# Design review: a minibinder for a beta-ketoacyl synthase N-terminal domain-containing protein

The starting design was an 85-residue minibinder of helices and strands that laid its sheet against the target, a beta-ketoacyl synthase N-terminal domain-containing protein from Pseudomonadota. All structures and binding outcomes described here were predicted by computer, and none was measured.

Target sequence, possibly a single domain of the protein: MAGNLAATLASLPLKPGYYVATDTACSAASHATTVLLRREGIGGARDYCHFERIEQTGPQSYRVTQSCAELQGGLPAQTSVVTWTIPGATRFQTRSADGWEHRARHCEQSQMPADWQANDIGDVTG

Starting binder sequence: MLEFLKEFFKLVYEGMKKNPKEFEIVLVDKETGNMGTVIVDGDAALVRIYEKGIRKFQKIMPKEELYKKVEDFLEDEEKLKELLQ

Here is the predicted structure of the unmutated complex.
Amino acid sequence: MAGNLAATLASLPLKPGYYVATDTACSAASHATTVLLRREGIGGARDYCHFERIEQTGPQSYRVTQSCAELQGGLPAQTSVVTWTIPGATRFQTRSADGWEHRARHCEQSQMPADWQANDIGDVTG
Amino acid sequence: MLEFLKEFFKLVYEGMKKNPKEFEIVLVDKETGNMGTVIVDGDAALVRIYEKGIRKFQKIMPKEELYKKVEDFLEDEEKLKELLQ
């Protein structure tokens, strides 16, 4: 259950799909700058993080308990708490416990480089 | 951990020399849980470092920035904190 000051949510208020680092144009997306957001988690080229708990801590702020695994390394999943700021349905900023910040915005698949447009992400956006 | 990172960034250096436009490095020591990964693709690099199974560092940076920092670290191990900030 959520903490005393926060509401627990089933999902983040974000449009599912591709998100690209904000300093990179959608048409210049690469495996280093792009993640795929699903209702239950978020993944990049080499990792996937499952959202274990989502707590809204303010009008645009969320504390998300994430269980993340590096897909090729064989290490067990690690749980951490990440702060998300979501000013609208198509943008987010995260701050990890180690202080790393990541800012991204939604890119329609049609805006992505040609290679990315061929991917079938209908199960995410569907 | 320092010796692991020296090995990891040496592999990154070799990758950047072999294919500076696109490459990936994964080094894992399953006994300790230390792991490093790099993806270089397009103009950007994504670097992740795990210590004892815990992700301690993750950053997206321009690939030329990564290359300079890796070269600096391999020549002077005191430059590690500049690389991982």

On the binder's second strand, D41 hydrogen bonded to the target loop at S30 and H31, while binder L46 and I60 rested on the next residues of that loop, A32 and T33. Binder E24 formed a salt bridge with target R46, which also touched binder I39, and binder R48 and R55 paired with target D47.

Binder M35 lay across target E70, G73 and L75, with binder Y50 also against L75. The backbone of binder G53 hydrogen bonded to target Q78. On the fourth strand, binder Q58 met target W100 through packing and a backbone hydrogen bond.

Each candidate carried one substitution in the binder and was compared with its parent, the best design up to that point.

## 1. K56R

K56R, on the fourth strand, was predicted to be harmless. Lysine only grazed target D98, and arginine did the same. The substitution kept the positive charge without creating a close interaction, and it was not carried forward.

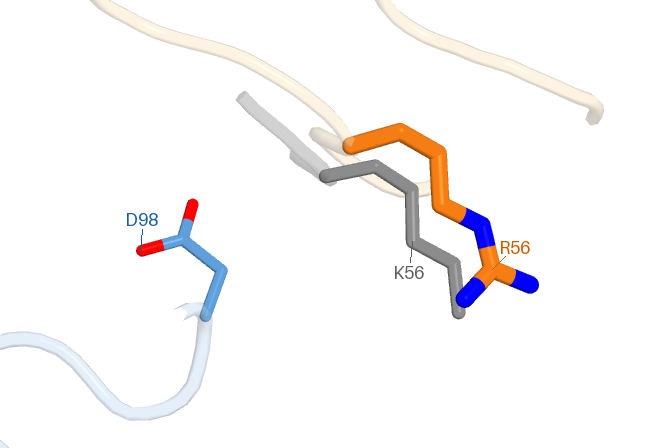
Binder K56R beside target D98, with the old side chain in gray, the new one in orange and the target in blue. The close-ups each come from a single predicted structure, whose polar contacts are dashed; the text counts only contacts that most of the models share.

## 2. D41N

With D41N, the candidate was predicted to bind more weakly and was dropped. The aspartate had nestled against target S30 and H31, making a backbone hydrogen bond to S30 and bonding to the backbone of H31. The asparagine variant could not be placed reliably, so its contacts were unknown. A carboxylate accepts hydrogen bonds more strongly than a neutral amide, which may be what this loop required.

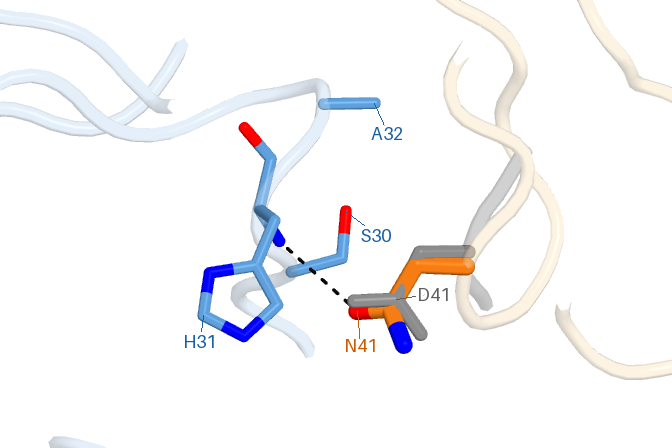
Binder D41N with target S30, H31 and A32.

## 3. M35I

M35I left predicted binding about the same and was not kept. From the second strand, methionine had reached target E70, G73 and L75, whereas the shorter isoleucine touched only L75. Binder V26 also came against target R46. Hydrophobic contact with L75 may have been enough at position 35.

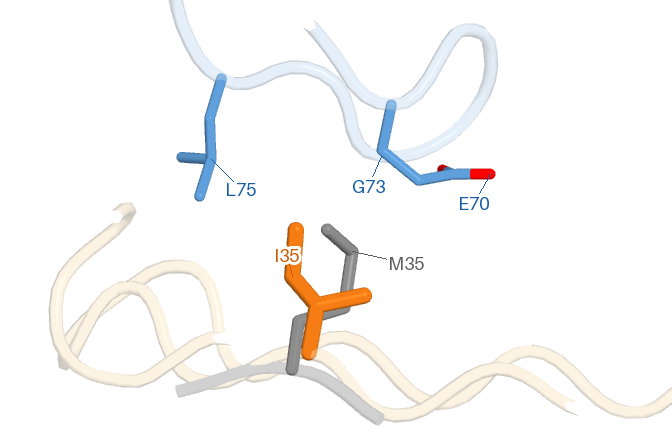
Binder M35I with target E70, G73 and L75.

## 4. A45Y

Substituting A45Y on the binder's third strand was predicted to be very harmful. The alanine had made only glancing contact with target A32, and the tyrosine variant had no dependable placement. A large ring may have crowded the target loop or disturbed the binder's own fold, so a sparse contact need not mean room to grow. The parent stayed.

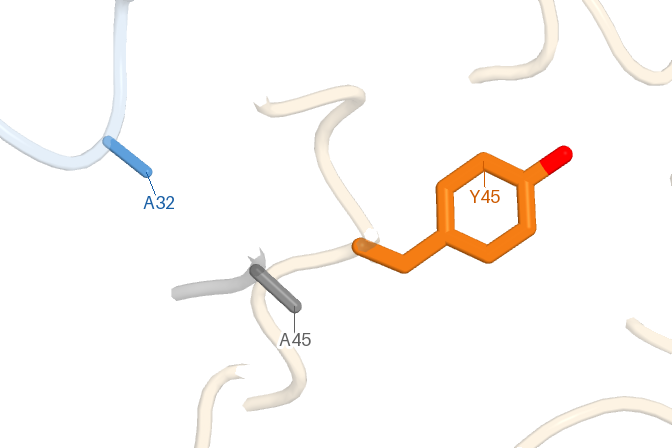
Binder A45Y with target A32.

## 5. M35K

The M35K candidate was predicted to bind much more weakly and was discarded. No trustworthy arrangement emerged to compare with methionine's contacts at target E70, G73 and L75. Since isoleucine had been tolerated, the likely problem was a charge placed against the hydrophobic L75, even with acidic E70 nearby.

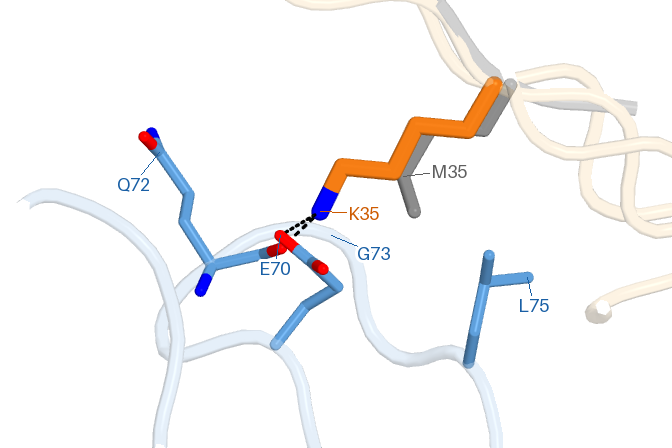
Binder M35K with target E70, Q72, G73 and L75.

## 6. I54D

I54D was predicted to be harmless but offered no gain, and the parent was retained. Both isoleucine and aspartate merely brushed target Q78 from the fourth strand. Indifference to so large a change in chemistry suggested that this side chain contributed little to the interface.

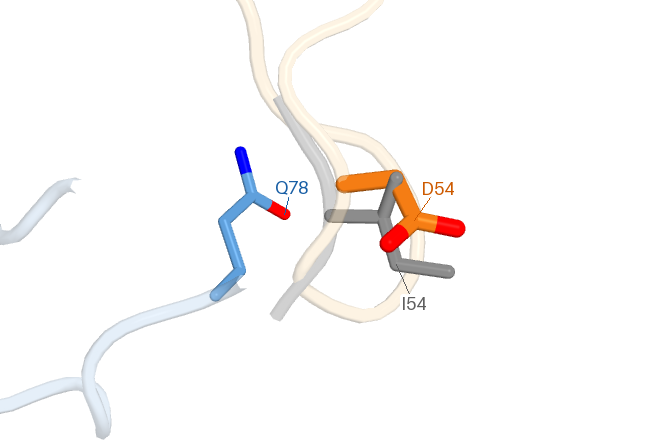
Binder I54D with target Q78.

## 7. R48K

With R48K on the third strand, the binder was predicted to bind much more tightly, and this candidate became the parent. Arginine had formed a salt bridge with target D47, while lysine bridged both D47 and E70. Binder I39 moved its packing from target R46 to H31, and binder R55 gained a hydrogen bond to target S96 and a salt bridge with target D98.

Lysine's compact charged tip may have fitted between the acidic residues better than arginine's broad guanidinium group. The changes elsewhere suggested that the sheet had also settled differently on the target.

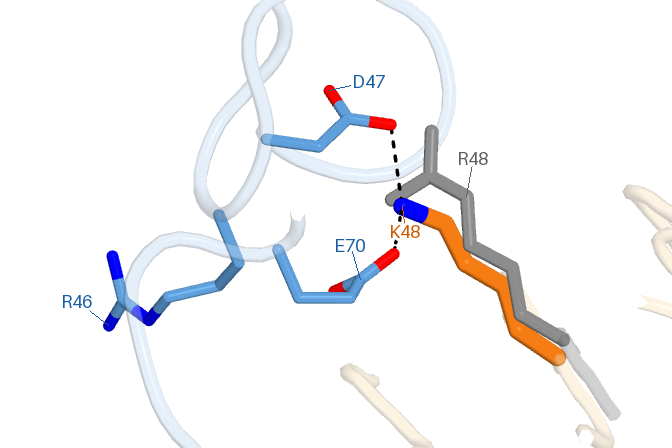
Binder R48K with target R46, D47 and E70.

## 8. Q58F

Q58F was predicted to be helpful and was carried forward alongside R48K. Glutamine's packing and backbone hydrogen bond with target W100 gave way to phenylalanine lying against target H102, and binder K56 now made a backbone bond to W100. A nonpolar side chain plausibly suited this aromatic stretch of the target.

The rearrangement spread further, so the gain may not have been purely local. Binder V28 met target L75, and binder I39 returned to target R46. In exchange, binder E24 lost its packing against R46, binder Y50 left L75, and binder D41 lost a hydrogen bond to the backbone of target A32.

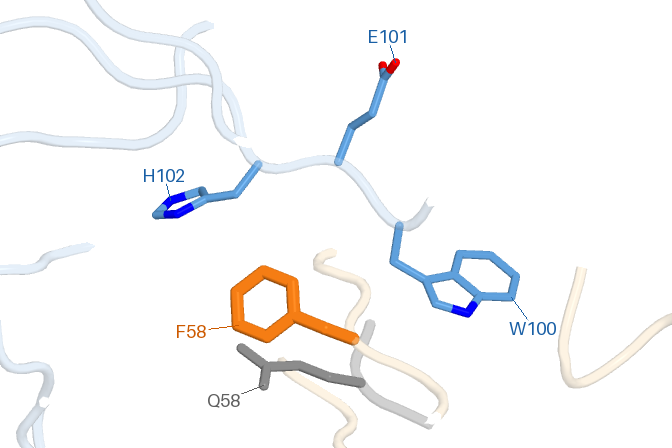
Binder Q58F with target W100, E101 and H102.

## 9. K48R

K48R, which restored arginine in the presence of F58, was predicted to be very harmful, so lysine stayed. Yet arginine kept the salt bridges to target D47 and E70 and added packing against D47, while binder R55 regained a salt bridge to that same aspartate.

These contacts did not explain the loss, and they showed that reaching E70 could not alone account for lysine's advantage. The shape of the charged group, or crowding of arginines around D47, may have mattered more.

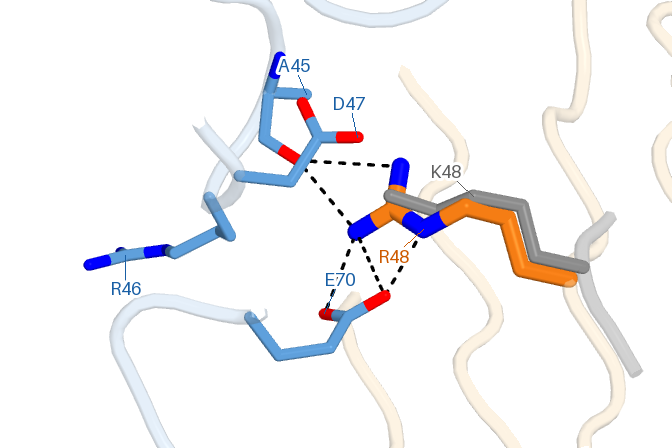
Binder K48R with target A45, R46, D47 and E70.

## 10. L46I

The L46I candidate was predicted to bind much more weakly and was set aside. Leucine on the third strand had rested on target A32, but with isoleucine the binder found no reliable position. The two residues are equal in size and similarly hydrophobic, so isoleucine's branching next to the backbone may have spoiled a close fit.

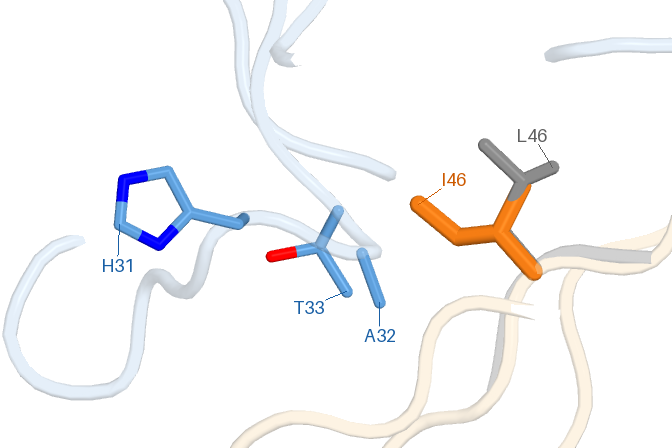
Binder L46I, overlaid on the parent's pose, with target H31, A32 and T33.

## 11. F57W

On the fourth strand, F57W was predicted to be very harmful, and phenylalanine was retained. Either ring lay against target W100, and the variant even restored the hydrogen bond from binder D41 to the backbone of target A32. The contacts gave no reason for the result, although the larger indole may have been hard to accommodate.

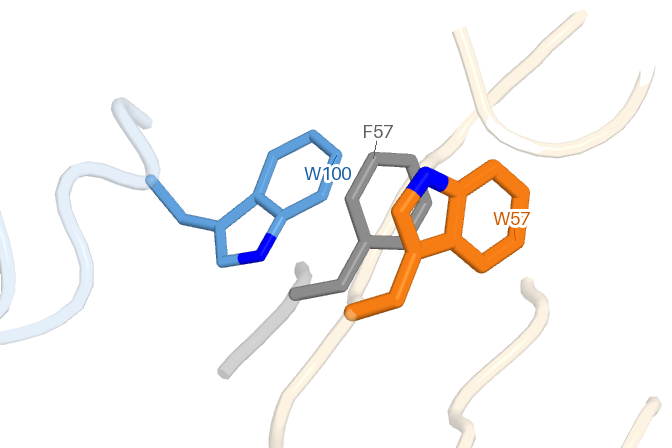
Binder F57W with target W100.

## 12. L84Y

Predicted binding was essentially unchanged by L84Y, which was not adopted. From the binder's third helix, leucine and tyrosine alike had only marginal contact with target W100. Binder F58 picked up packing against W100, without evident benefit.

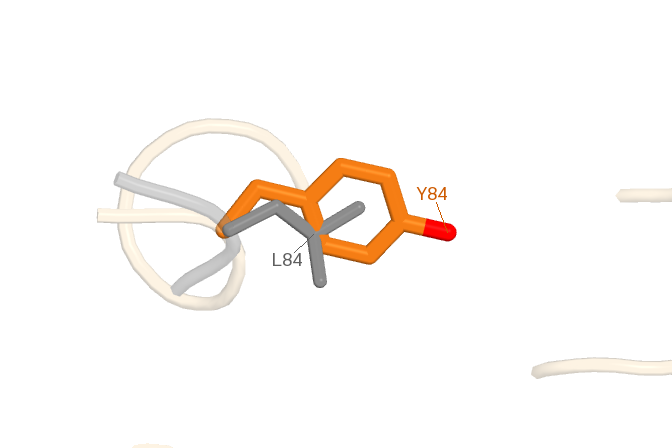
Binder L84Y, with no target residue near enough to be drawn.

## 13. K56N

K56N gave a candidate that was predicted to bind more weakly, so the parent stood. The backbone hydrogen bond to target W100 survived, but binder D41 lost a hydrogen bond to target H31. That loss may have contributed. Arginine had been tolerated here in the starting design, so removing a positive charge near target D98 was another possible cause.

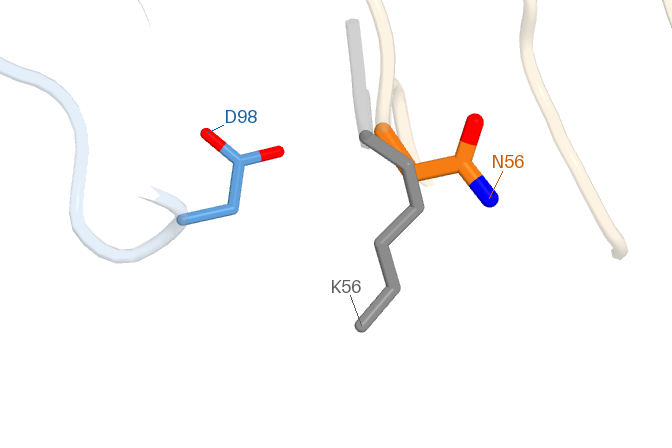
Binder K56N with target D98.

## 14. R55K

The R55K candidate was predicted to bind much more tightly and became the new parent. In the outgoing parent, R55 was only in faint contact with target D98. Lysine instead lay against target W100 and took over the backbone hydrogen bond from binder K56, which now packed against D98. Binder F58 gained contact with W100 as binder F57 lost it.

The fourth strand thus appeared to have reseated along the target. Lysine's flexible hydrocarbon stem can lie well against an indole ring, which may have favored the new arrangement.

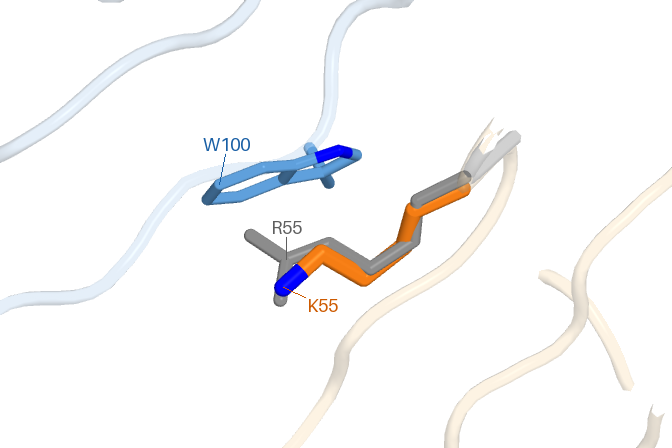
Binder R55K with target W100.

## 15. F58Y

F58Y was predicted to be harmless, with no advantage over the parent, and was not kept. Tyrosine covered target W100 and H102 as phenylalanine had. Its added hydroxyl apparently neither found a useful partner nor got in the way.

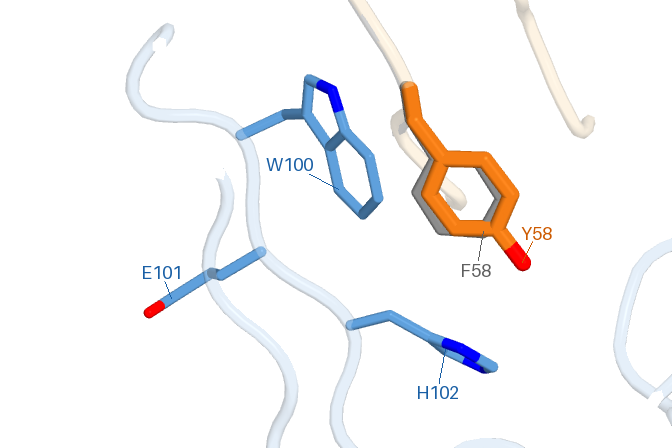
Binder F58Y with target W100, E101 and H102.

## 16. F58M

With F58M, the candidate was predicted to bind about as tightly as the parent, which was retained. Methionine preserved the packing against target W100 and H102. Taken with the tyrosine result, this suggested that a sizeable, mostly nonpolar side chain was sufficient and an aromatic ring optional.

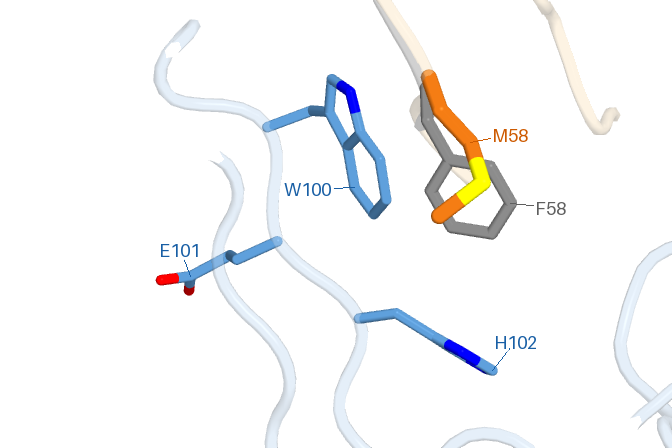
Binder F58M with target W100, E101 and H102.

## The best design and what the target wants

The best design was R48K+R55K+Q58F. It was predicted to bind much more tightly than the starting design, and its interface was modelled with confidence.

Final binder sequence: MLEFLKEFFKLVYEGMKKNPKEFEIVLVDKETGNMGTVIVDGDAALVKIYEKGIKKFFKIMPKEELYKKVEDFLEDEEKLKELLQ

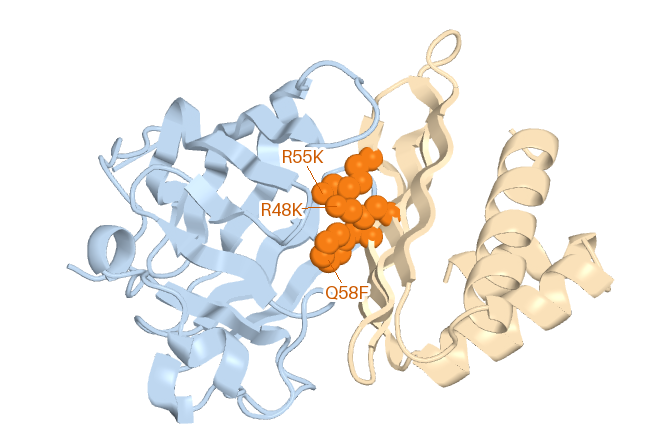
The whole final complex, with the target in pale blue, the binder in pale orange and the side chains of R48K+R55K+Q58F as orange spheres.

The predictions favored lysine at binder position 48, pairing with target D47 and E70, and at position 55, lying against target W100. Arginine was much poorer at both despite its matching charge. Further along the fourth strand, they favored a positive residue at 56 near target D98, phenylalanine over tryptophan at 57, and phenylalanine, tyrosine or methionine at 58 against target W100 and H102.

At the target loop from S30 to T33, the predictions favored keeping binder D41, A45 and L46: a charged hydrogen bond acceptor, a small side chain and a leucine. Only one alternative was tried at each, but asparagine at 41, tyrosine at 45 and isoleucine at 46 were all predicted to be harmful. Against target L75, binder position 35 accepted hydrophobic methionine or isoleucine, while lysine was one to avoid. The substitutions at peripheral binder positions 54 and 84 made little difference. Within the interface, the predictions favored particular side-chain shapes, and matching charge or hydrophobicity alone was often not enough.